# Substitutions in a minibinder for the TSG101 UEV domain

Target, the UEV domain of human tumor susceptibility gene 101 protein: AVSESQLKKMVSKYKYRDLTVRETVNVITLYKDLKPVLDSYVFNDGSSRELMNLTGTIPVPYRGNTYNIPICLWLLDTYPYNPPICFVKPTSSMTIKTGKHVDANGKIYLPYLHEWKHPQSDLLGLIQVMIVVFGDEPPVFSRP

Starting minibinder, 78 residues: MKIEIPEDVESAKAFEFQGILSIVMRTKKGKVYMRSYLASQVPDEKLRLKKGEIISGRKVFKSSEEHKEFIKKIYNLQ

In silico complex, binder last:
Amino acid sequence: AVSESQLKKMVSKYKYRDLTVRETVNVITLYKDLKPVLDSYVFNDGSSRELMNLTGTIPVPYRGNTYNIPICLWLLDTYPYNPPICFVKPTSSMTIKTGKHVDANGKIYLPYLHEWKHPQSDLLGLIQVMIVVFGDEPPVFSRP
Amino acid sequence: MKIEIPEDVESAKAFEFQGILSIVMRTKKGKVYMRSYLASQVPDEKLRLKKGEIISGRKVFKSSEEHKEFIKKIYNLQ
């Protein structure tokens, strides 16, 4: 398990380190299959920045079963004042199902993200909305 | 911990589902926000609006269907 002190190191260059750590602890406490990872994020202009993401699966009820949906939540170094950049990350055994909430690259679009405003928006709220949306419109399906 | 609610909020309700306490806030202009906490970290005495009101009780959703219908309603999903 990743400790609070390890999280502080991962986000040492973030502008709002304590807020970011607190929310990350809340997420990994409840969603045991999400893990913090420090990695390079490449922006559309080709520049890159080392950012923490939360990657793994979230449990989504769908038609009486629970499915583990793979996601990746990138926290910008201005988090929580800007929303995370969120992706569905299909494994080799699944493919992305595009729709109004997920594009062909797996990027996630939600009103919760579009209307993001600190401190009224947070990662736990976001994940609750994701679980509900994906429980109606699954973002992946199995490869034949 | 202190829970601060913006001045433009006219009503707030609390609900709990699967260890998450959520506070849904409606502004005078009709915007809806949802802020969430680990339920174990927020006793009922800490659920105070900035205007001094105590949110009476916590609605506890027992099924994912109840929770899903509530979230869909507040965010106009489907």

All structures and binding effects here were computed, and none is an experimental finding.

The site spanned two target helices, one bearing Asn26, Thr29 and Leu30, the other Gln128, Val129, Val132 and Asp136, plus the stretch from Tyr112 to Asp122. The binder laid a strand (Tyr33 to Leu38) across this surface and set its helix against the target valines.

## 1. p.Lys68Asn/p.Leu77Phe

With p.Lys68Asn/p.Leu77Phe in the starting binder, predicted binding went down. On the binder helix, Phe77 reached target Val129, Val132 and Val133, but Asn68 lost lysine's salt bridge to target Asp136. The lost charge may have outweighed the added packing, though neither substitution was tested alone.

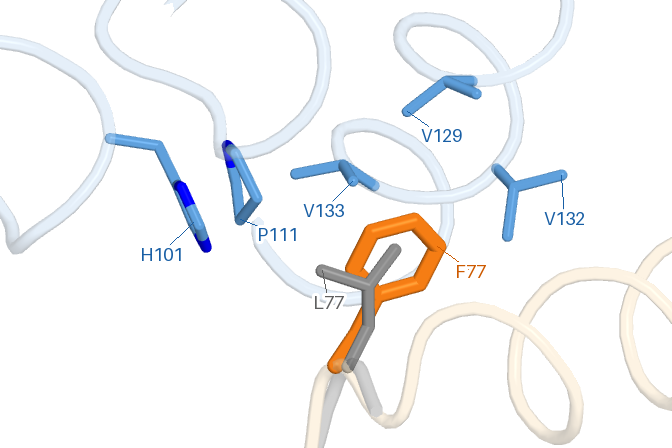
Binder p.Leu77Phe, old side chain gray and new orange, with target His101, Pro111, Val129, Val132 and Val133 in blue. Only one of the repeated predictions is pictured each time, with dashes for its possible hydrogen bonds; the description keeps to bonds found in a majority of the models.

## 2. p.Lys72Leu

The p.Lys72Leu variant's engagement was predicted to intensify, making it the current lead. This helix position gave up a salt bridge to target Asp136 but still lay against that residue and Val132. Leucine probably suited the nonpolar valine surface better, while binder Lys68 remained beside the aspartate.

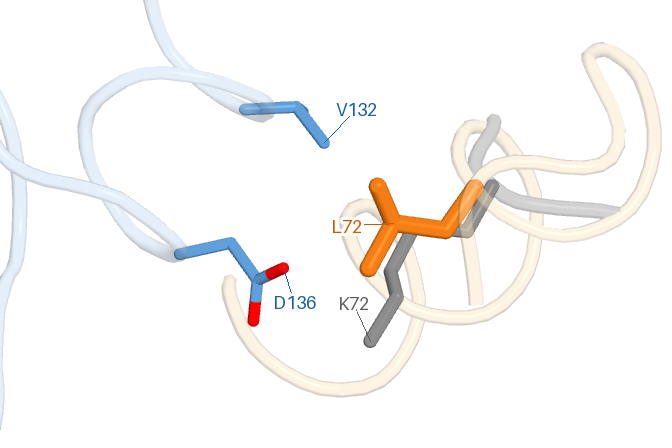
Binder p.Lys72Leu with target Val132 and Asp136.

## 3. p.His67Tyr/p.Ile71Leu

The binder helix received p.His67Tyr/p.Ile71Leu, and the predicted outcome was a large decline. In the current lead, His67 hydrogen-bonded to target Gln128, and Ile71 rested on target Val129 and Val132. The candidate could not be placed reliably, leaving its contacts unknown.

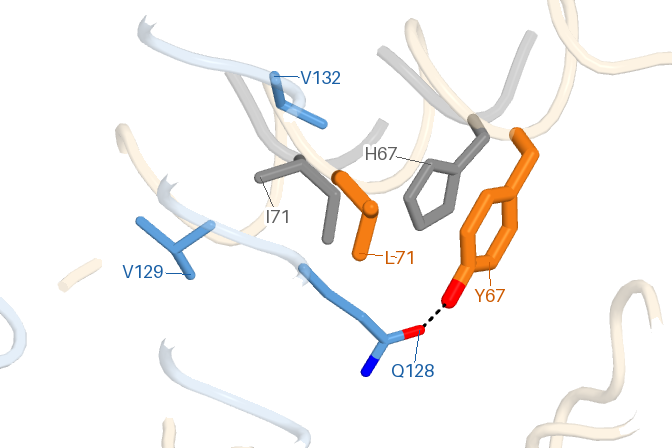
Binder p.His67Tyr/p.Ile71Leu with target Gln128, Val129 and Val132.

## 4. p.Ile71Leu/p.Tyr75Gln

Summary for p.Ile71Leu/p.Tyr75Gln: a predicted setback. Along the binder helix, Leu71 exchanged target Val129 for Gln128, and Gln75 exchanged target Tyr112 for Pro111. A salt bridge appeared between binder Asp8 and target Lys117, while binder Ser36 lost a hydrogen bond to target Gly125. These mixed changes offered no clear cause.

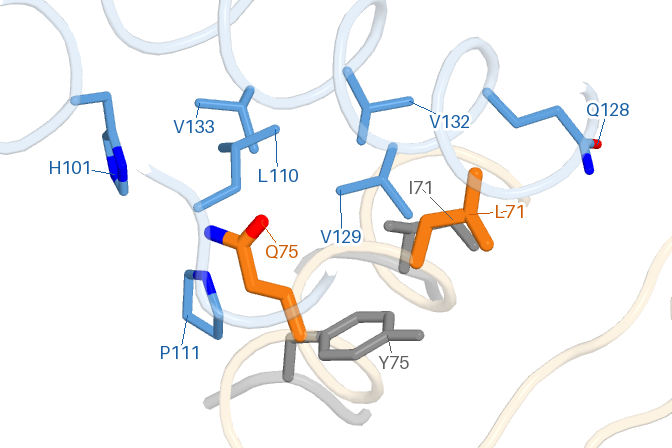
Binder p.Ile71Leu/p.Tyr75Gln with target His101, Leu110, Pro111, Gln128, Val129, Val132 and Val133.

## 5. p.Leu38Trp

When p.Leu38Trp was made, predicted binding fell sharply. On the binder strand, leucine had touched target Asn26 and Leu30. Tryptophan hydrogen-bonded to target Asn26 and met Thr29, but left Leu30. The bulky ring seemed a poor replacement for a compact leucine-to-leucine fit.

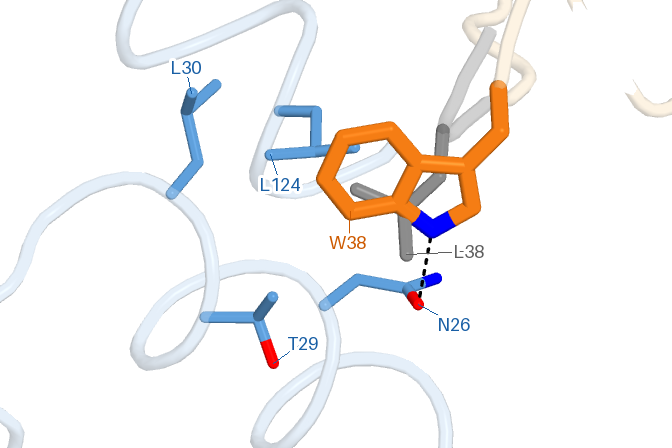
Binder p.Leu38Trp with target Asn26, Thr29, Leu30 and Leu124.

## 6. p.His67Tyr

The p.His67Tyr variant's modelled engagement faded. Tyrosine kept this helix position's hydrogen bond to target Gln128 but no longer packed against it, and binder Ser22 and Met34 also lost contacts with that glutamine. The larger ring may have disturbed the arrangement around it.

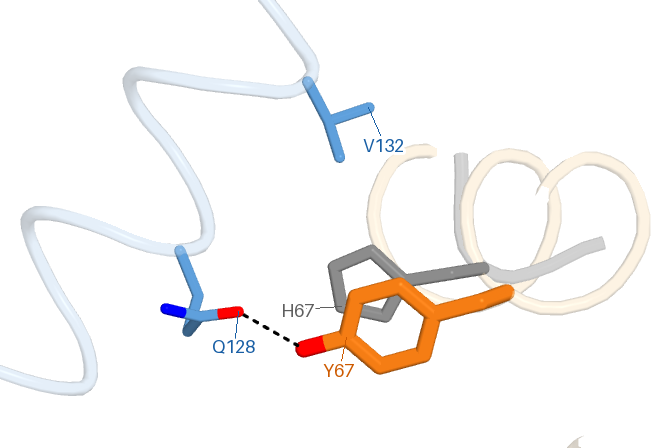
Binder p.His67Tyr with target Gln128 and Val132.

## 7. p.Gly19Asp/p.Ile71Leu

The binder received p.Gly19Asp/p.Ile71Leu, and a slight predicted improvement made this the current lead. Loop position 19 only grazed target Leu30, before and after. Leu71 again traded target Val129 for Gln128 while keeping Val132, and binder Asp8 paired with target Lys117. Both changes had also accompanied the setback in candidate 4, so the source of the gain was unclear.

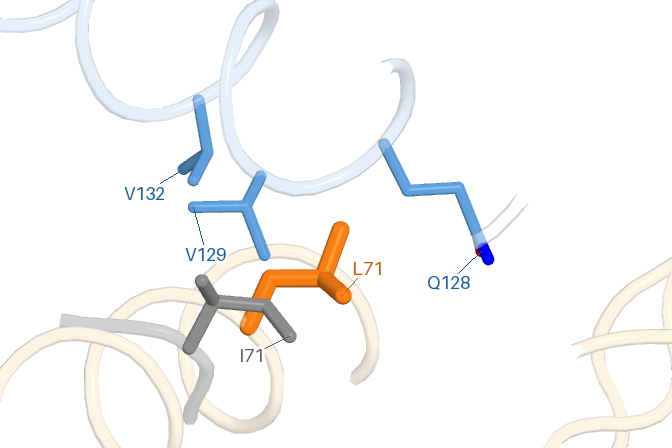
Binder p.Ile71Leu with target Gln128, Val129 and Val132.

## 8. p.Gln41Tyr/p.Lys68Val/p.Gln78Val

Summary for p.Gln41Tyr/p.Lys68Val/p.Gln78Val: a large predicted setback. Previously, loop residue Gln41 had skimmed target Asn26, helical Lys68 had met target Val132, and terminal Gln78 had touched target Tyr112. No dependable binding arrangement emerged. Valine is a poor helix former, which may have mattered at 68, but the effects could not be separated.

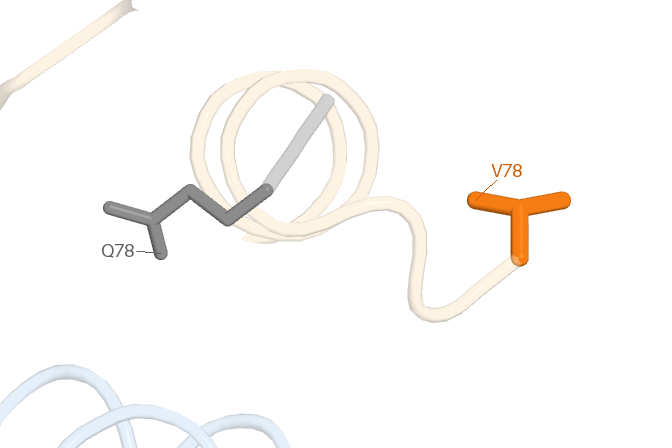
Binder p.Gln78Val, with the old binder overlaid on the new pose and no target residue near enough to draw.

## 9. p.Val9Ile/p.Leu72Lys

With p.Val9Ile/p.Leu72Lys, predicted binding dropped steeply. Lys72 recovered its salt bridge to target Asp136, and loop position 9 lost its faint contact with target Gln120. The binder shifted, separating its Pro6 and Asp8 from target Pro119, Gln120 and Lys117. The restored bridge apparently could not offset the loosened loop.

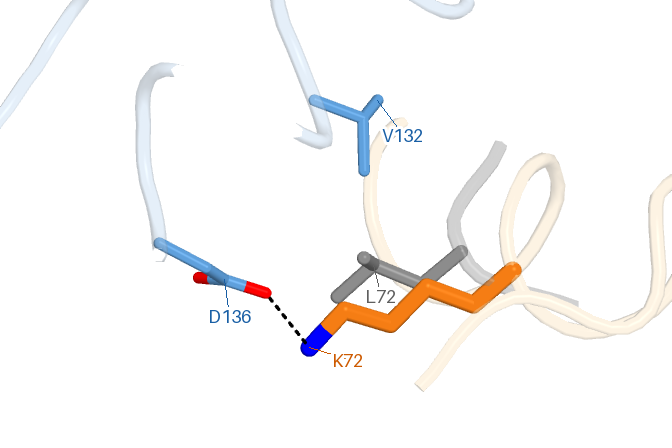
Binder p.Leu72Lys with target Val132 and Asp136.

## 10. p.Arg35Asn/p.Leu38His/p.Gln78Met

The p.Arg35Asn/p.Leu38His/p.Gln78Met variant's engagement was predicted to fade greatly. On the binder strand, Asn35 still bonded to the backbone of target Pro119 but lacked arginine's salt bridges to target Glu23 and Asp122. His38 kept only target Leu30, while Met78 stayed on target Tyr112. Lost charge pairing and thinner packing were both plausible causes.

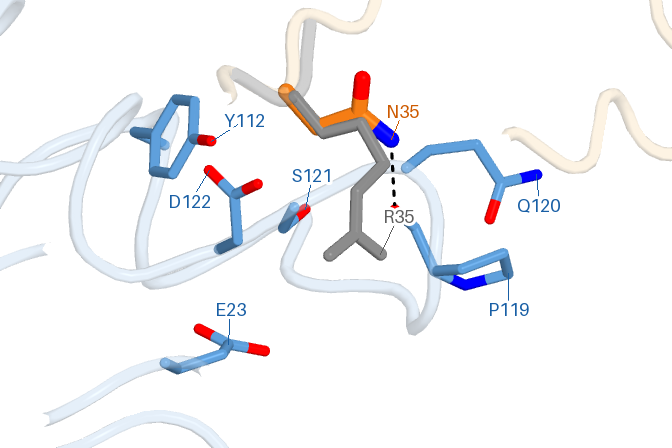
Binder p.Arg35Asn with target Glu23, Tyr112, Pro119, Gln120, Ser121 and Asp122.

## 11. p.Tyr75Phe

The binder helix received p.Tyr75Phe, with essentially no change in predicted binding, and the current lead stood. Removing the hydroxyl removed a hydrogen bond to target His101. The ring left target Pro111 and Val133, kept Val129 and gained Tyr112, suggesting that this patch allowed more than one fit.

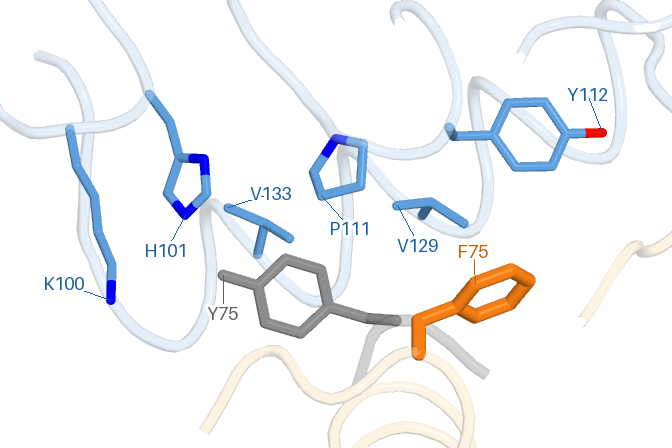
Binder p.Tyr75Phe with target Lys100, His101, Pro111, Tyr112, Val129 and Val133.

## 12. p.Leu38Val/p.Gln41Tyr

Summary for p.Leu38Val/p.Gln41Tyr: a large computed setback. Val38 retained leucine's target partners, Asn26, Thr29 and Leu30, and Tyr41 merely brushed that helix. The contacts did not explain the loss, although the shorter valine may have fitted less snugly.

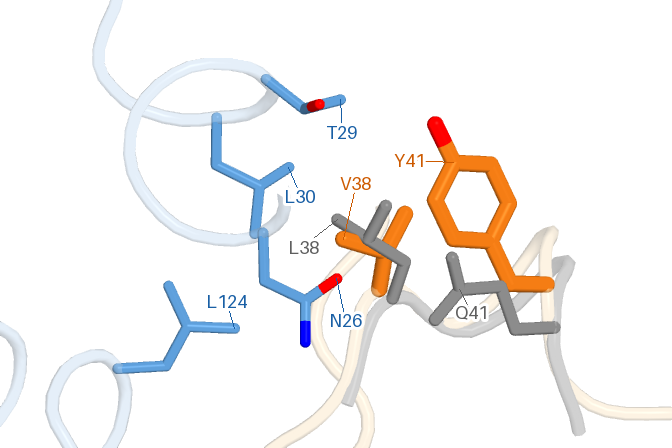
Binder p.Leu38Val/p.Gln41Tyr with target Asn26, Thr29, Leu30 and Leu124.

## 13. p.Asp8Gln

When p.Asp8Gln was made, predicted binding went down. In the binder loop, aspartate had formed a salt bridge with target Lys117 and a hydrogen bond with target Gln120. Neutral glutamine scarcely reached either, suggesting that the negative charge helped secure this edge of the interface.

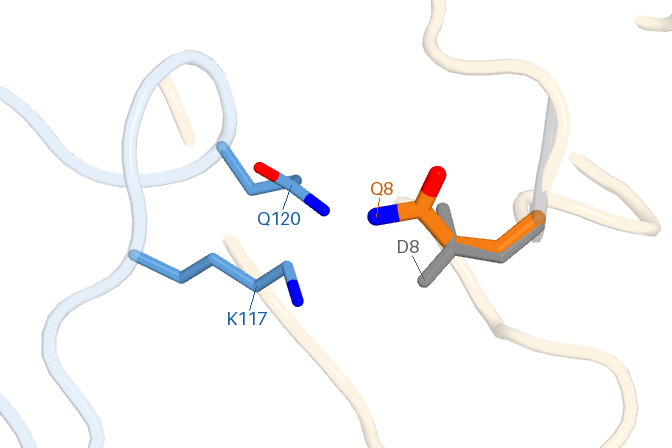
Binder p.Asp8Gln with target Lys117 and Gln120.

## 14. p.Leu49Ile

The p.Leu49Ile variant's modelled engagement faded sharply. Neither side chain at this loop position made lasting contact with the target. Yet binder Asp8 and Lys31 lost their respective salt bridges to target Lys117 and Glu115, so the effect was presumably indirect.

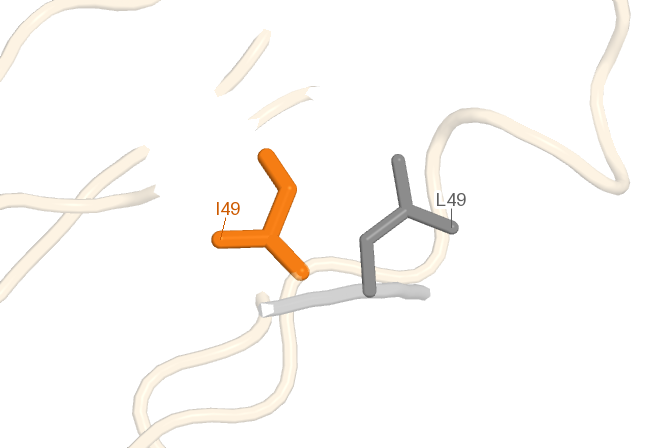
Binder p.Leu49Ile, with the old binder overlaid on the new pose and no target residue within drawing range.

## 15. p.Ser36Gln

The binder strand received p.Ser36Gln, and the predicted outcome was a large decline. Serine had nestled against target Leu124, hydrogen-bonding to target Gln128 and, through the backbone, to target Asp122. The candidate had no trustworthy placement, perhaps because glutamine was too long for that space.

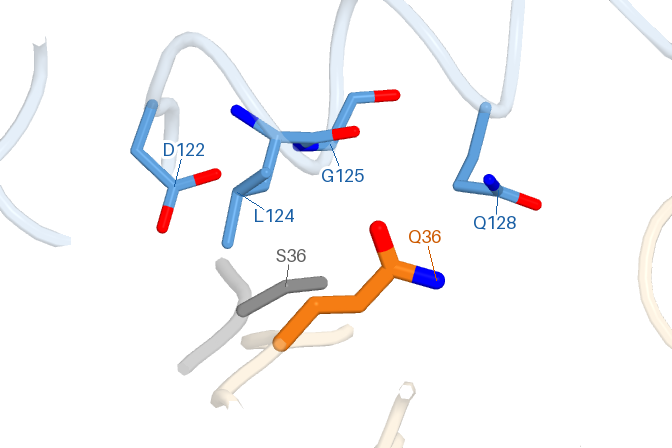
Binder p.Ser36Gln with target Asp122, Leu124, Gly125 and Gln128.

## 16. p.Pro6Val

Summary for p.Pro6Val: a large predicted setback. Valine touched target Pro119 and Gln120 just as proline had, but binder Asp8 and Arg35 lost their respective salt bridges to target Lys117 and Glu23. Proline's rigid ring may have held the binder loop in a useful shape.

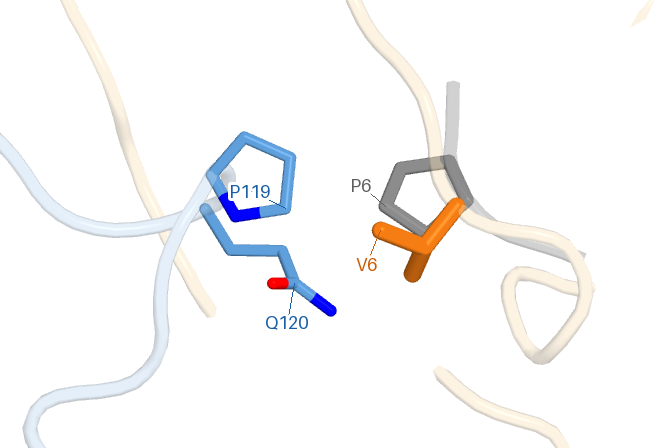
Binder p.Pro6Val with target Pro119 and Gln120.

## 17. p.Gln18Glu/p.Ile55Val/p.Leu71Ile

With p.Gln18Glu/p.Ile55Val/p.Leu71Ile, predicted binding fell steeply. Loop positions 18 and 55 had no stable target partners before or after. Ile71 regained target Val129, but binder Pro6 and Asp8 lost their hold on the target loop. That loss may have mattered, though it could not be assigned to one substitution.

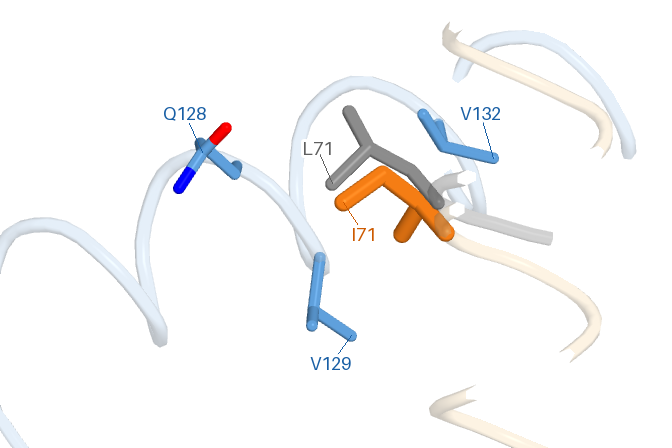
Binder p.Leu71Ile with target Gln128, Val129 and Val132.

## 18. p.Leu49Ile/p.Val60Lys/p.Tyr75Gln

The p.Leu49Ile/p.Val60Lys/p.Tyr75Gln variant's engagement was predicted to intensify slightly, making it the current lead. Gln75 released target His101 but kept Pro111, Val129 and Val133, and binder Lys68 regained its salt bridge to target Asp136. Loop position 49 and strand position 60 made no sustained target contact. Ile49 had fared badly alone, and Gln75 had been part of a setback, so the small gain seemed to depend on context.

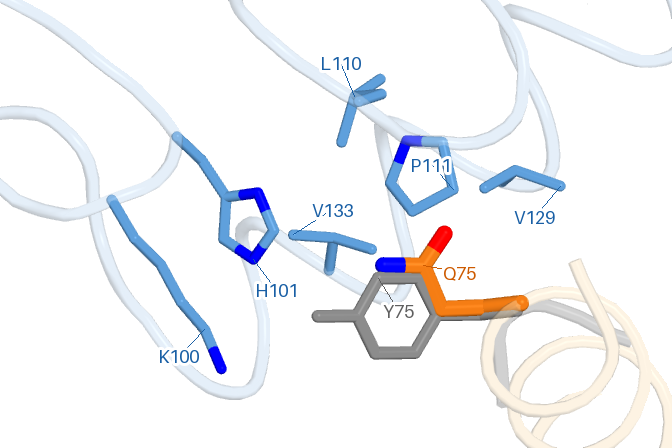
Binder p.Tyr75Gln with target Lys100, His101, Leu110, Pro111, Val129 and Val133.

## The final design and what the predictions favored

Candidate 18 was the best overall, with predicted binding far better than at the start. It carried p.Gly19Asp/p.Leu49Ile/p.Val60Lys/p.Ile71Leu/p.Lys72Leu/p.Tyr75Gln.

Final sequence: MKIEIPEDVESAKAFEFQDILSIVMRTKKGKVYMRSYLASQVPDEKLRIKKGEIISGRKKFKSSEEHKEFLLKIQNLQ

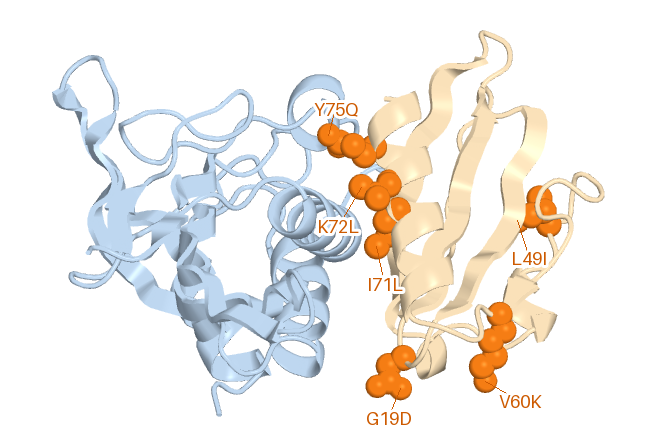
The final complex, target pale blue and binder pale orange, with side chains that differ from the start as orange spheres.

On the binder strand, the predictions favored a small polar Ser36 beside target Gln128 and a medium-sized aliphatic Leu38 against target Asn26, Thr29 and Leu30. Positive Arg35 complemented target Glu23 and Asp122, though it was never changed alone. In the binder's N-terminal loop, they favored rigid Pro6 against target Pro119 and Gln120, and acidic Asp8 opposite target Lys117.

On the binder helix, they favored histidine over tyrosine at 67, facing target Gln128, and aliphatic side chains at 71 and 72 over target Val132. Only p.Lys72Leu gave a predicted gain by itself. Binder Lys68 supplied a partner for target Asp136, while position 75 tolerated phenylalanine and, in one combination, glutamine.

The predictions argued against added bulk at binder positions 36, 38 and 67, neutralizing Asp8 and replacing Pro6. They also warned against assuming that an extra salt bridge would help, or that a mild substitution outside the interface would be harmless.